Scientist: The target is a cupin domain-containing protein from Acidobacteriota, and the site mixes aromatic and aliphatic side chains with charged and polar ones. How can a nanobody cover the greasy parts while satisfying the polar groups beside them?

The target sequence is: MISAYRIEKWEAKQSPDAAVLKKILEKDGFMTFQWSDQPGAVYPPHSHGEDQSHCIVSGKLELDVEGYGRFVLEAGDRDFMPAGTVHAARVLGDEPVVYLIGRKAQNSH

The starting nanobody, numbered sequentially along its chain, is: QLQLVESGGGLVQAGGSMRLSCAASRNVAGFVMGWHRQAPGKQRELVAKIYIGYPEYADSVKGRFTISRDNTKNTVYLQMNSLKVEDTAVYYCAAFDLQWAILYWGQGTQVTVSS

Structure prediction before any mutation:
């Protein structure tokens, strides 16, 4: 269970890739799938019903997180977002953002 | 569960137009609705998606394809104009439930563009 919003920045010398990031998220207990958004994409304020993570493979994703502020996630960065955290998202720059969305394993479909 | 049923595919000559429809079995107003396609021997790729009133398009279809939705009918559409042979693919409807991070897929509909 994630108790507070936080971000972990990529600090490894190796360039991040999706397979490495997927393993990192799975080790933290997330089920993952890949998502992408084009330049100009906007997600107005919303929240999720369960703890989630956004882990950037490439491009830049800006998150405006209610109660915490505005953050830019870049390749290798990931957040830890508690269920119910209200946030908005948008793609920064002229490149698509590709990222892994992680959800906790106790959620069944 | 959510079911997605595509329709409107078929054979069309290059330069022609075609409209695909995707009917959802329940309310999808808060979902990101989209179309993806998969040509033989290629990976599935995004064509277009729409969240609320904010559409996005792959570069290869900009200016030719238009995504729209009618929430009163729980239906999303893809209007495809100026079709090219390269647009030949199986087109899949997708619905992403932002609330629960669940992605649903339809069965696909074949679009074949002949020269």
């Amino acid at each position: 269970m994630i108790s507070a919003y936080r971000i972990e920045k990529w600090e490894a010398k190796q360039s991040p890739d999706a397979a490495v990031l997927k393993k990192i998220l799975e080790k933290d207990g997330f089920m993952t799938f890949q998502w992408s958004d084009q330049p100009g994409a906007v997600y107005p304020p919303h929240s999720h019903g369960e703890d989630q993570s956004h882990c950037i493979v490439s491009g830049k994703l800006e998150l405006d997180v209610e109660g915490y502020g505005r953050f830019v996630l870049e390749a290798g960065d990931r957040d830890f977002m508690p269920a119910g955290t209200v946030h908005a998202a948008r793609v920064l720059g002229d490149e698509p953002v590709v990222y892994l969305i992680g959800r906790k394993a106790q959620n069944s479909h | 569960q959510l079911q997605l049923v595509e329709s409107g595919g078929g054979l069309v000559q290059a330069g022609g137009s075609m409209r695909l429809s995707c009917a959802a079995s329940r309310n999808v107003a808060g979902f990101v609705m989209g179309w993806h396609r998969q040509a033989p021997g290629k990976q599935r790729e995004l064509v277009a998606k729409i969240y609320i009133g904010y559409p996005e398009y792959a570069d290869s279809v900009k200016g030719r394809f238009t995504i729209s939705r009618d929430n009163t009918k729980n239906t999303v559409y893809l209007q495809m104009n100026s079709l090219k042979v390269e647009d030949t693919a199986v087109y899949y409807c997708a619905a992403f439930d932002l609330q629960w991070a669940i992605l649903y897929w339809g069965q696909g509909t074949q679009v074949t563009v002949s020269s």

Colleague: The structures are modeled, so every effect on binding is a prediction rather than a measurement. The starting design has no reliable placement on the target, and it is our first incumbent, meaning the best design so far.

Scientist: Does Y51W+A101K reduce the binder's affinity?

Colleague: Yes, it is predicted to. These mutations enlarge a CDR2 ring and add a charge to CDR3, but neither design settles into a trustworthy pose, so contacts cannot explain the loss.

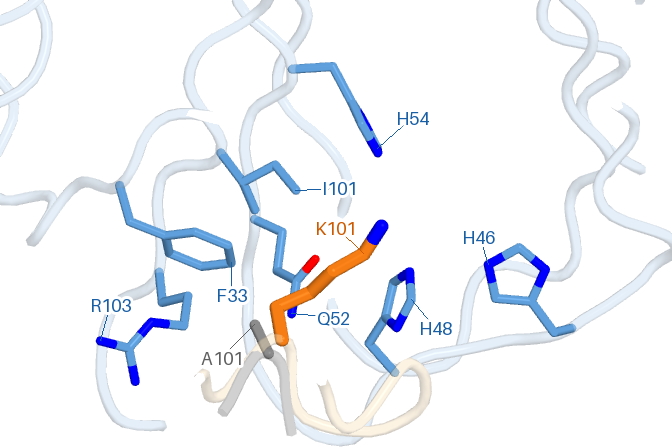
A101K near target Phe33, Ile101 and Arg103, with the old side chain gray, the new one orange and target residues blue. Throughout, dashed lines are the polar contacts of just the one model drawn; the text goes by what most predictions agree on, which may be fewer bonds.

Scientist: Does the Y54V+Y57N variant retain less affinity than the incumbent?

Colleague: Yes, it is expected to retain less. Two CDR2 aromatics give way to smaller side chains, and the placement remains uncertain.

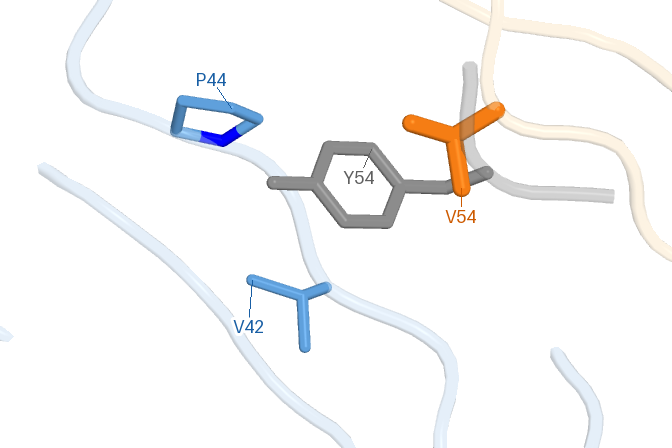
Y54V beside target Val42 and Pro44.

Scientist: What's the likely effect of L98N+I102H?

Colleague: Likely a loss in predicted binding. Two greasy CDR3 residues become polar, again with no dependable pose to interpret. The starting design stays.

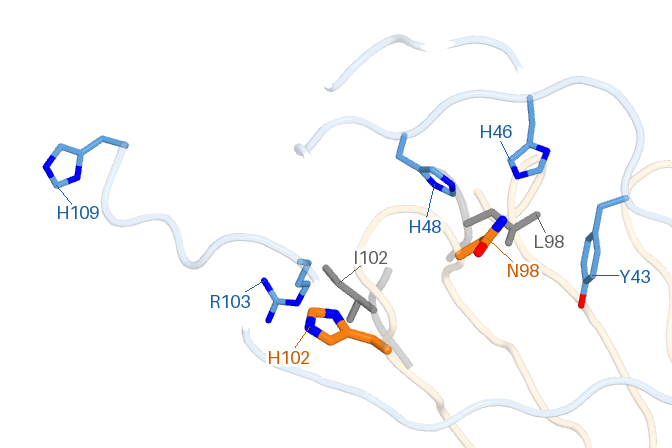
L98N+I102H with target Tyr43, His46, His48 and Arg103.

Scientist: How does Y51F+E56Q affect binding strength?

Colleague: Computed binding strength increases greatly, and this becomes the incumbent. A clear pose appears, with CDR2's Phe51 against target Tyr43, Pro44 and His46. Binder Gln56 lies against target Asp37, Gln38 and Ala41, hydrogen bonding to Asp37 and the Gln38 backbone. An amide plausibly avoids the repulsion a glutamate would meet there, and losing the hydroxyl may make the ring easier to bury. This step doesn't separate their contributions.

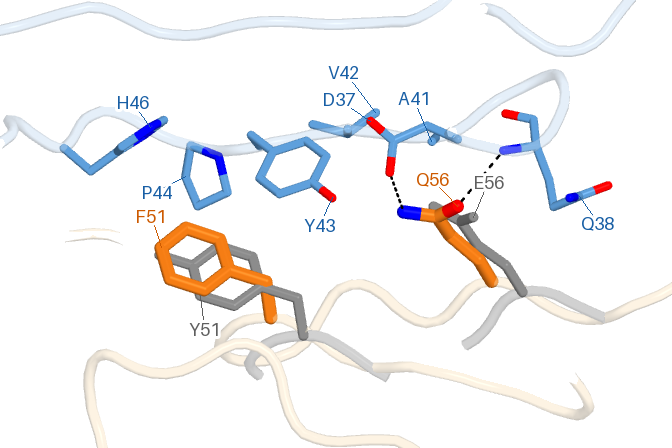
Y51F+E56Q with target Asp37, Gln38, Tyr43, Pro44 and His46.

Scientist: Does K49H+L103S lower affinity?

Colleague: Yes, predicted affinity falls sharply. Binder Lys49 forms a salt bridge with target Asp37 and a hydrogen bond to the Ser36 backbone. Histidine, shorter and mostly neutral, keeps only the packing against target Trp35. In CDR3, serine gives up Leu103's contact with target Phe33. Either loss could matter.

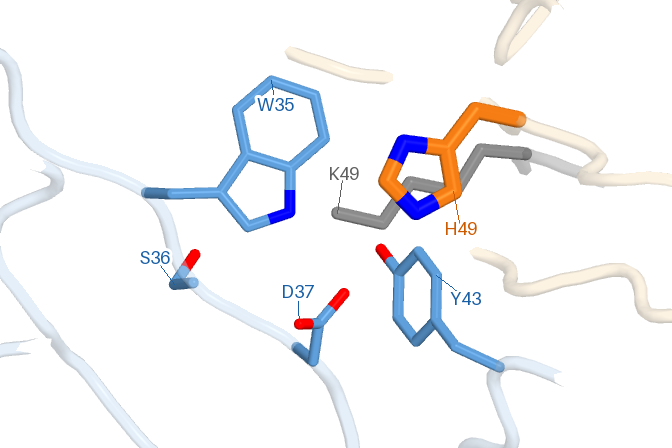
K49H beside target Trp35, Ser36 and Asp37.

Scientist: Does the A101L variant hold less affinity than the incumbent?

Colleague: No, it is predicted to hold more, and it takes over. CDR3's Ala101 only grazes the target, whereas leucine rests on target Phe33, Ile101, Gly102 and Arg103. Filling this largely hydrophobic patch seems to outweigh a lost hydrogen bond between the binder's Leu98 backbone and target His48.

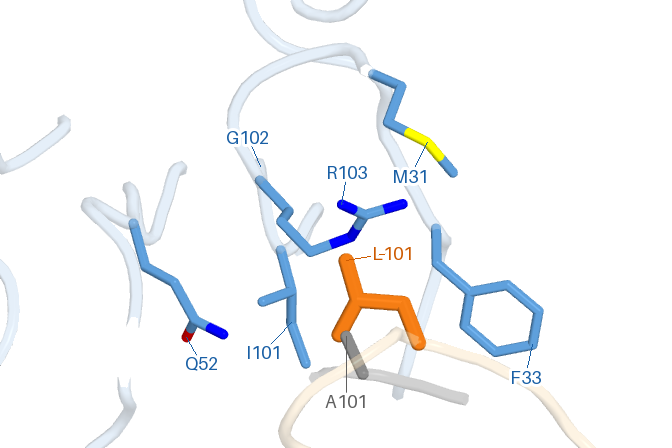
A101L among target Phe33, Ile101, Gly102 and Arg103.

Scientist: What should we expect from K49M+Y57Q?

Colleague: Likely a large loss in modeled binding. Methionine still lies on target Trp35 but cannot make lysine's bonds to Ser36 and Asp37, which suggests the charged tip matters. Binder position 57 only brushes target Gln38 either way, and some packing elsewhere disappears.

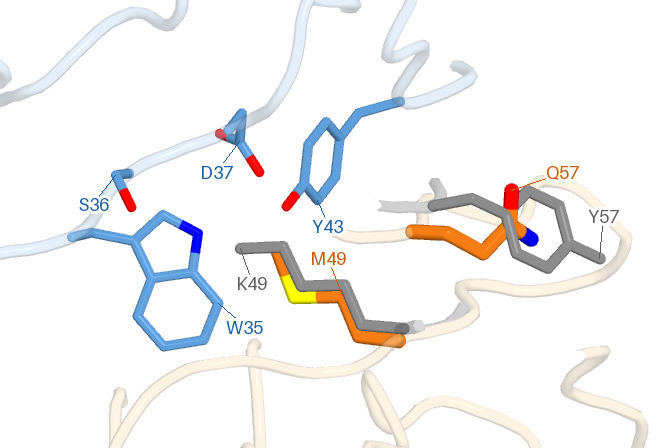
K49M+Y57Q with target Trp35, Ser36 and Asp37.

Scientist: What is the impact of F51L+I52Y on binding strength?

Colleague: Predicted strength decreases greatly. Binder Leu51 keeps target Tyr43 but loses Pro44 and His46, while Tyr52 just meets Pro44 as isoleucine does. Binder Tyr54 also comes off target Val42 and Pro44. A flat ring at 51 may span this surface better than a branched chain.

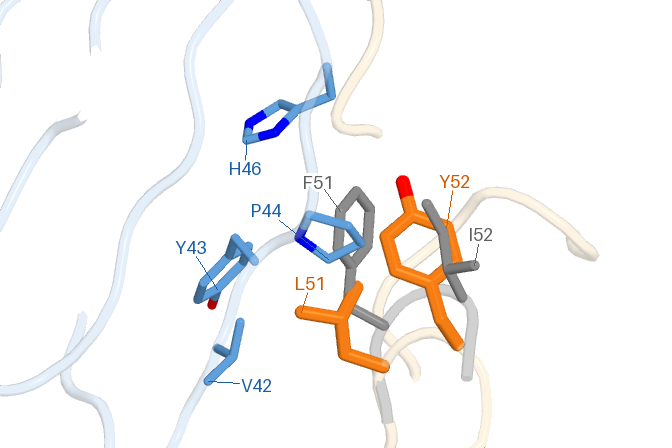
F51L+I52Y beside target Val42, Tyr43, Pro44 and His46.

Scientist: Does V32L+Y57R reduce affinity?

Colleague: Yes, by a wide predicted margin. CDR1's residue 32 still contacts target Trp35, and binder residue 57 stays peripheral. Binder Lys49 loses its packing on that tryptophan, so leucine may crowd it, but the mutated residues' own contacts don't explain the drop.

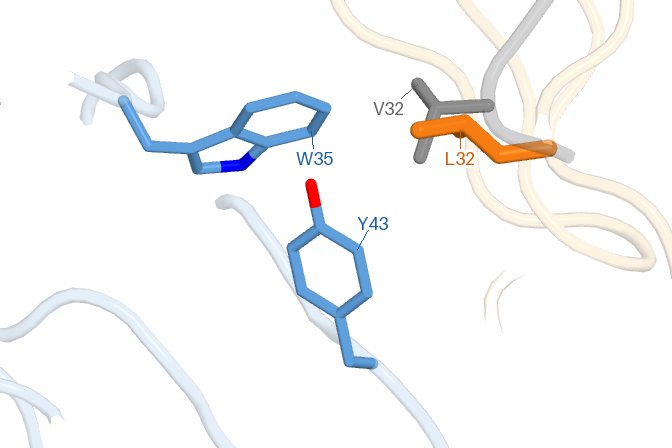
V32L near target Trp35 and Tyr43.

Scientist: Does Q56E+W100S retain less affinity than the incumbent?

Colleague: Yes, far less is predicted, and the pose becomes unreliable. Glutamate would return a negative charge beside target Asp37, while serine removes the CDR3 indole lying on target Glu50 and Arg103. The blame cannot be divided.

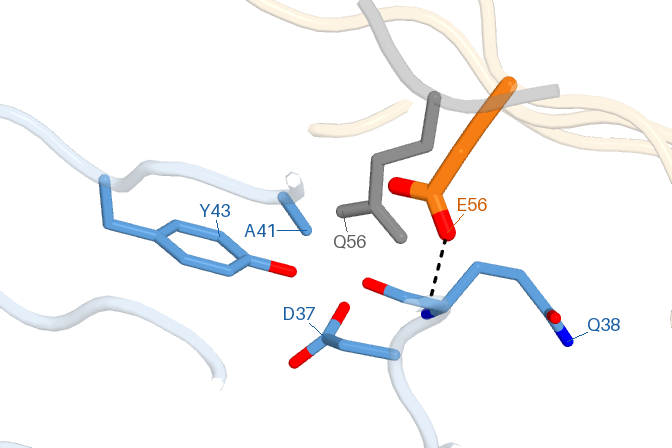
Q56E beside target Asp37, Gln38 and Ala41.

Scientist: What's the likely effect of F51W?

Colleague: A large expected loss in binding. Tryptophan touches the same target residues as phenylalanine, but binder Ile52 leaves target Pro44, and CDR3 trades backbone hydrogen bonds with target Gln52 and Arg103 for ones with His48 and Gly49. The bigger ring may shift how the whole binder sits.

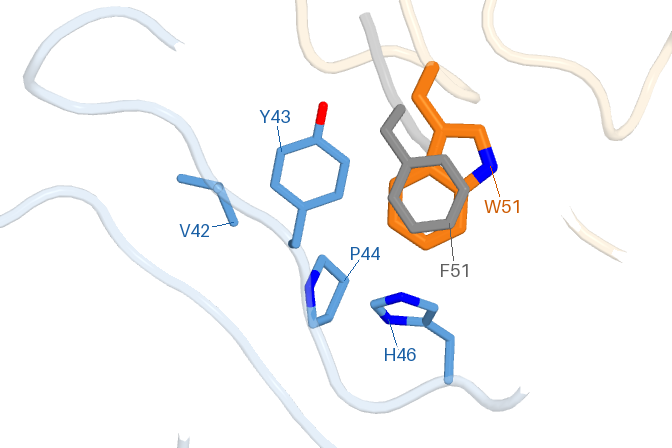
F51W against target Tyr43, Pro44 and His46.

Scientist: How does binding strength respond to F51R+W100S?

Colleague: It decreases steeply in the prediction, with no convincing pose left. Two contacting aromatics go at once, and a flexible, charged arginine probably suits the target's Tyr43 and Pro44 surface poorly.

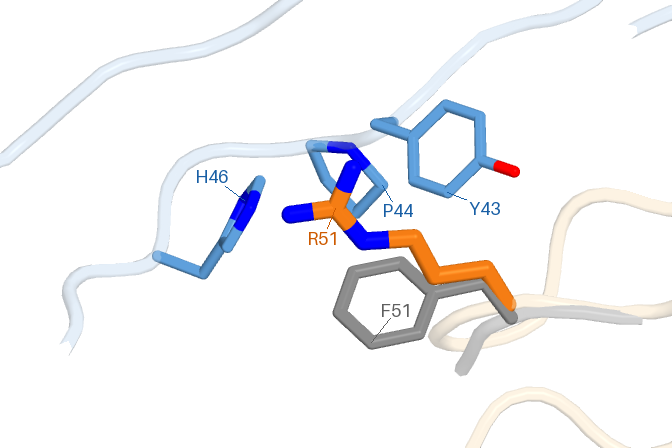
F51R, laid onto the earlier design's pose, with target Tyr43, Pro44 and His46.

Scientist: Does L101Y weaken the binder's affinity?

Colleague: Yes, computed affinity is much weaker, even though tyrosine adds hydrogen bonds to target His48 and Gln52. It loses contact with target Gly102, and binder Phe96 comes away from target Ile101. The ring may be too bulky here, and new hydrogen bonds need not repay disturbed packing.

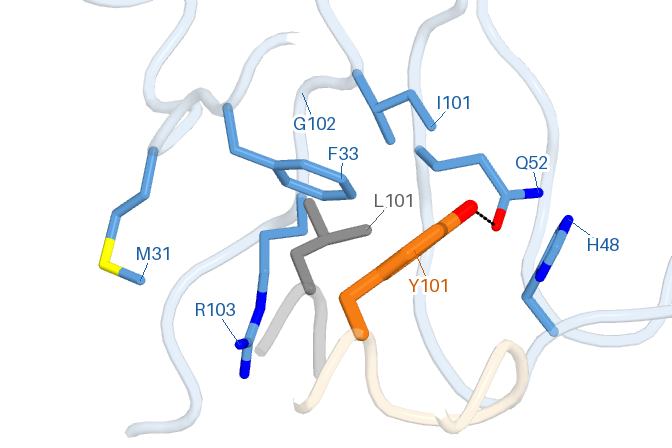
L101Y among target Phe33, His48, Gln52, Ile101 and Arg103.

Scientist: Does V32W+W100L keep less affinity than the incumbent?

Colleague: Yes, it is modeled to keep much less. Binder Leu100 scarcely reaches target Arg103, losing the backbone hydrogen bond to it and the packing on Glu50. Binder Trp32 still meets target Trp35, though its bulk could help explain why Phe51 and Phe96 of the binder also lose some packing.

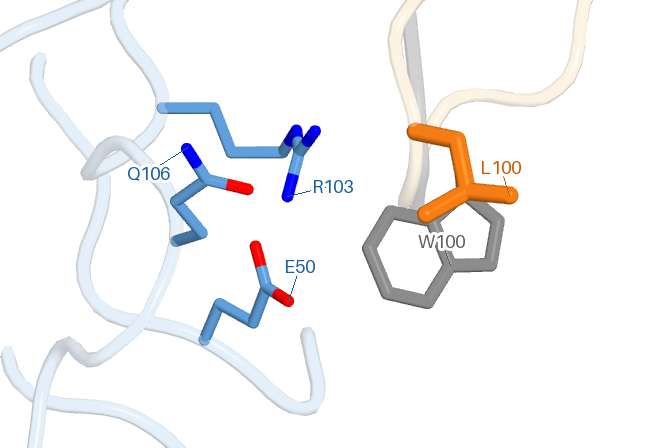
W100L near target Glu50, Arg103 and Gln106.

Scientist: What is F51V+L98F likely to do?

Colleague: It likely costs a great deal of predicted binding, and the placement turns uncertain. Valine may be too short to replace the ring at 51, and phenylalanine may fit badly where binder Leu98 meets target His48.

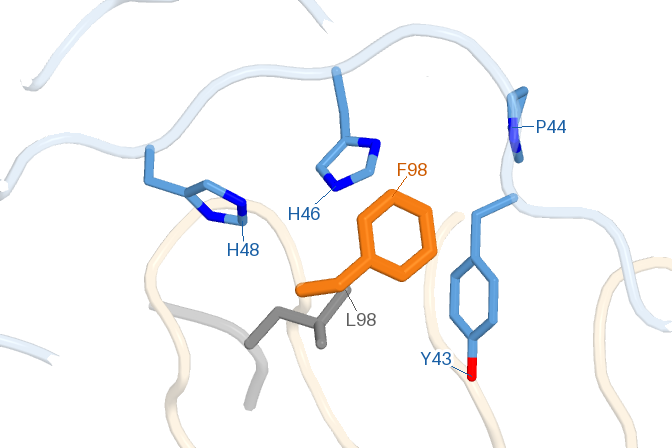
L98F with target Tyr43, His46 and His48.

Scientist: What impact does F51T+Y54W have on binding strength?

Colleague: Modeled strength decreases greatly, again without a dependable pose. In the incumbent, both CDR2 rings rest on target Pro44. Making one small and polar while enlarging the other plausibly spoils that fit.

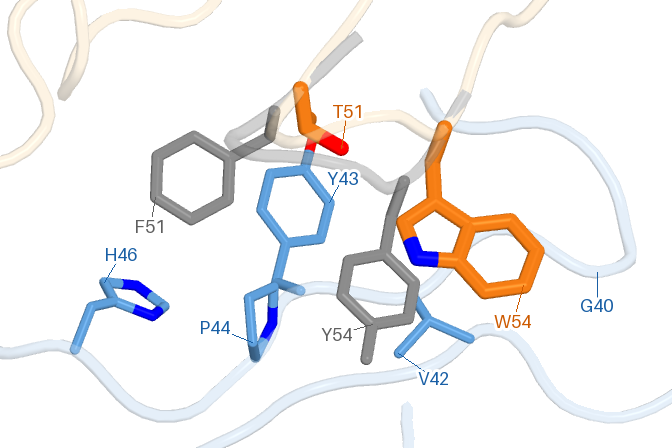
F51T+Y54W around target Val42, Tyr43, Pro44 and His46.

Scientist: Does K49S+Y54I reduce affinity?

Colleague: Yes, the predicted reduction is large. Binder Ser49 makes no lasting contact, so the salt bridge, hydrogen bond and packing of lysine all go. Binder Ile54 keeps target Pro44 but misses Val42. Both side chains seem to lack reach.

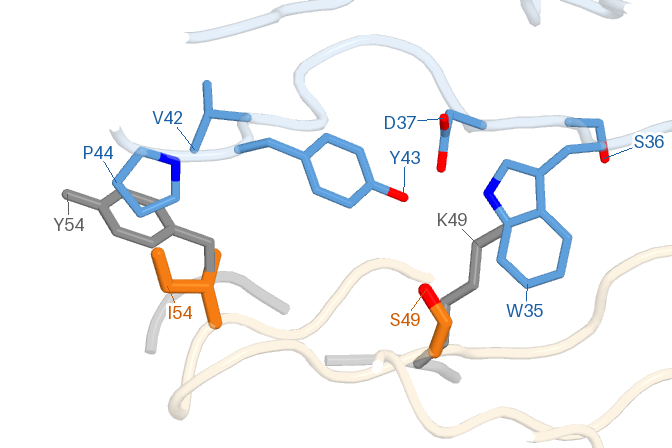
K49S+Y54I with target Trp35, Asp37, Val42 and Pro44.

Scientist: Does the L98M+W100R variant retain less affinity than the incumbent?

Colleague: No, it is predicted to hold more, and it becomes the incumbent. Binder Met98 keeps the contact with target His48 and the backbone bond to Gln52, and also reaches Tyr43 and His46, perhaps because it is unbranched and flexible. Binder Arg100 gives up tryptophan's packing but preserves the backbone bond to target Arg103. Between them, Gln99 gains hydrogen bonds to target His48 and the Ser47 backbone. Neither mutation can take the credit alone.

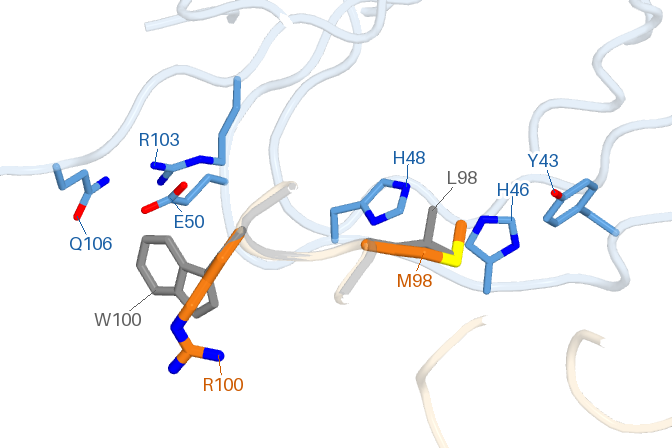
L98M+W100R with target Tyr43, His46, His48, Glu50 and Arg103.

Scientist: Which design is best overall?

Colleague: The one carrying Y51F+E56Q+L98M+W100R+A101L, which has a confidently modeled interface and is predicted to bind far better than the start.

Its sequence is: QLQLVESGGGLVQAGGSMRLSCAASRNVAGFVMGWHRQAPGKQRELVAKIFIGYPQYADSVKGRFTISRDNTKNTVYLQMNSLKVEDTAVYYCAAFDMQRLILYWGQGTQVTVSS

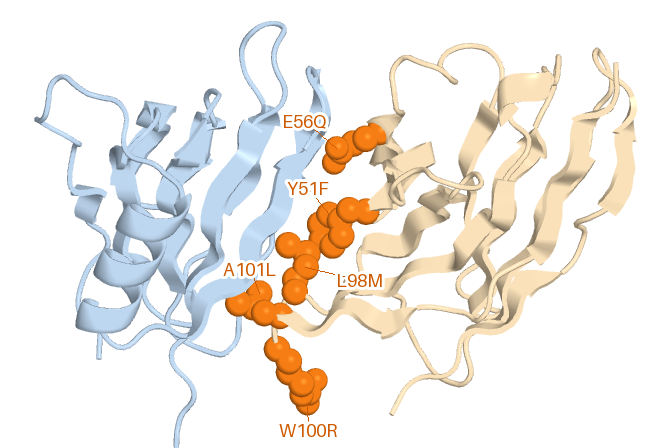
The final complex, with the target pale blue, the binder pale orange and side chains that differ from the start as orange spheres.

Scientist: So what does this target want from a binder?

Colleague: In CDR2, the predictions favor Lys49 and a neutral Gln56 to engage target Asp37 and the neighboring backbone. They favor phenylalanine at 51 against target Tyr43, Pro44 and His46, with binder Ile52 and Tyr54 sharing the proline.

In CDR3, they favor a medium aliphatic side chain at 101, where leucine beats both alanine and tyrosine and joins binder Phe96 and Leu103 around target Phe33. Binder Met98 and Arg100 are favored as a pair, with Gln99 bonding to the loop around target His48.

They argue against tryptophan at 51 and, less directly because those mutations come in pairs, against small or charged residues there, replacing Lys49, an acid at 56 or extra bulk at 32. Added size or hydrogen bonds seem worthwhile only when the surrounding packing survives.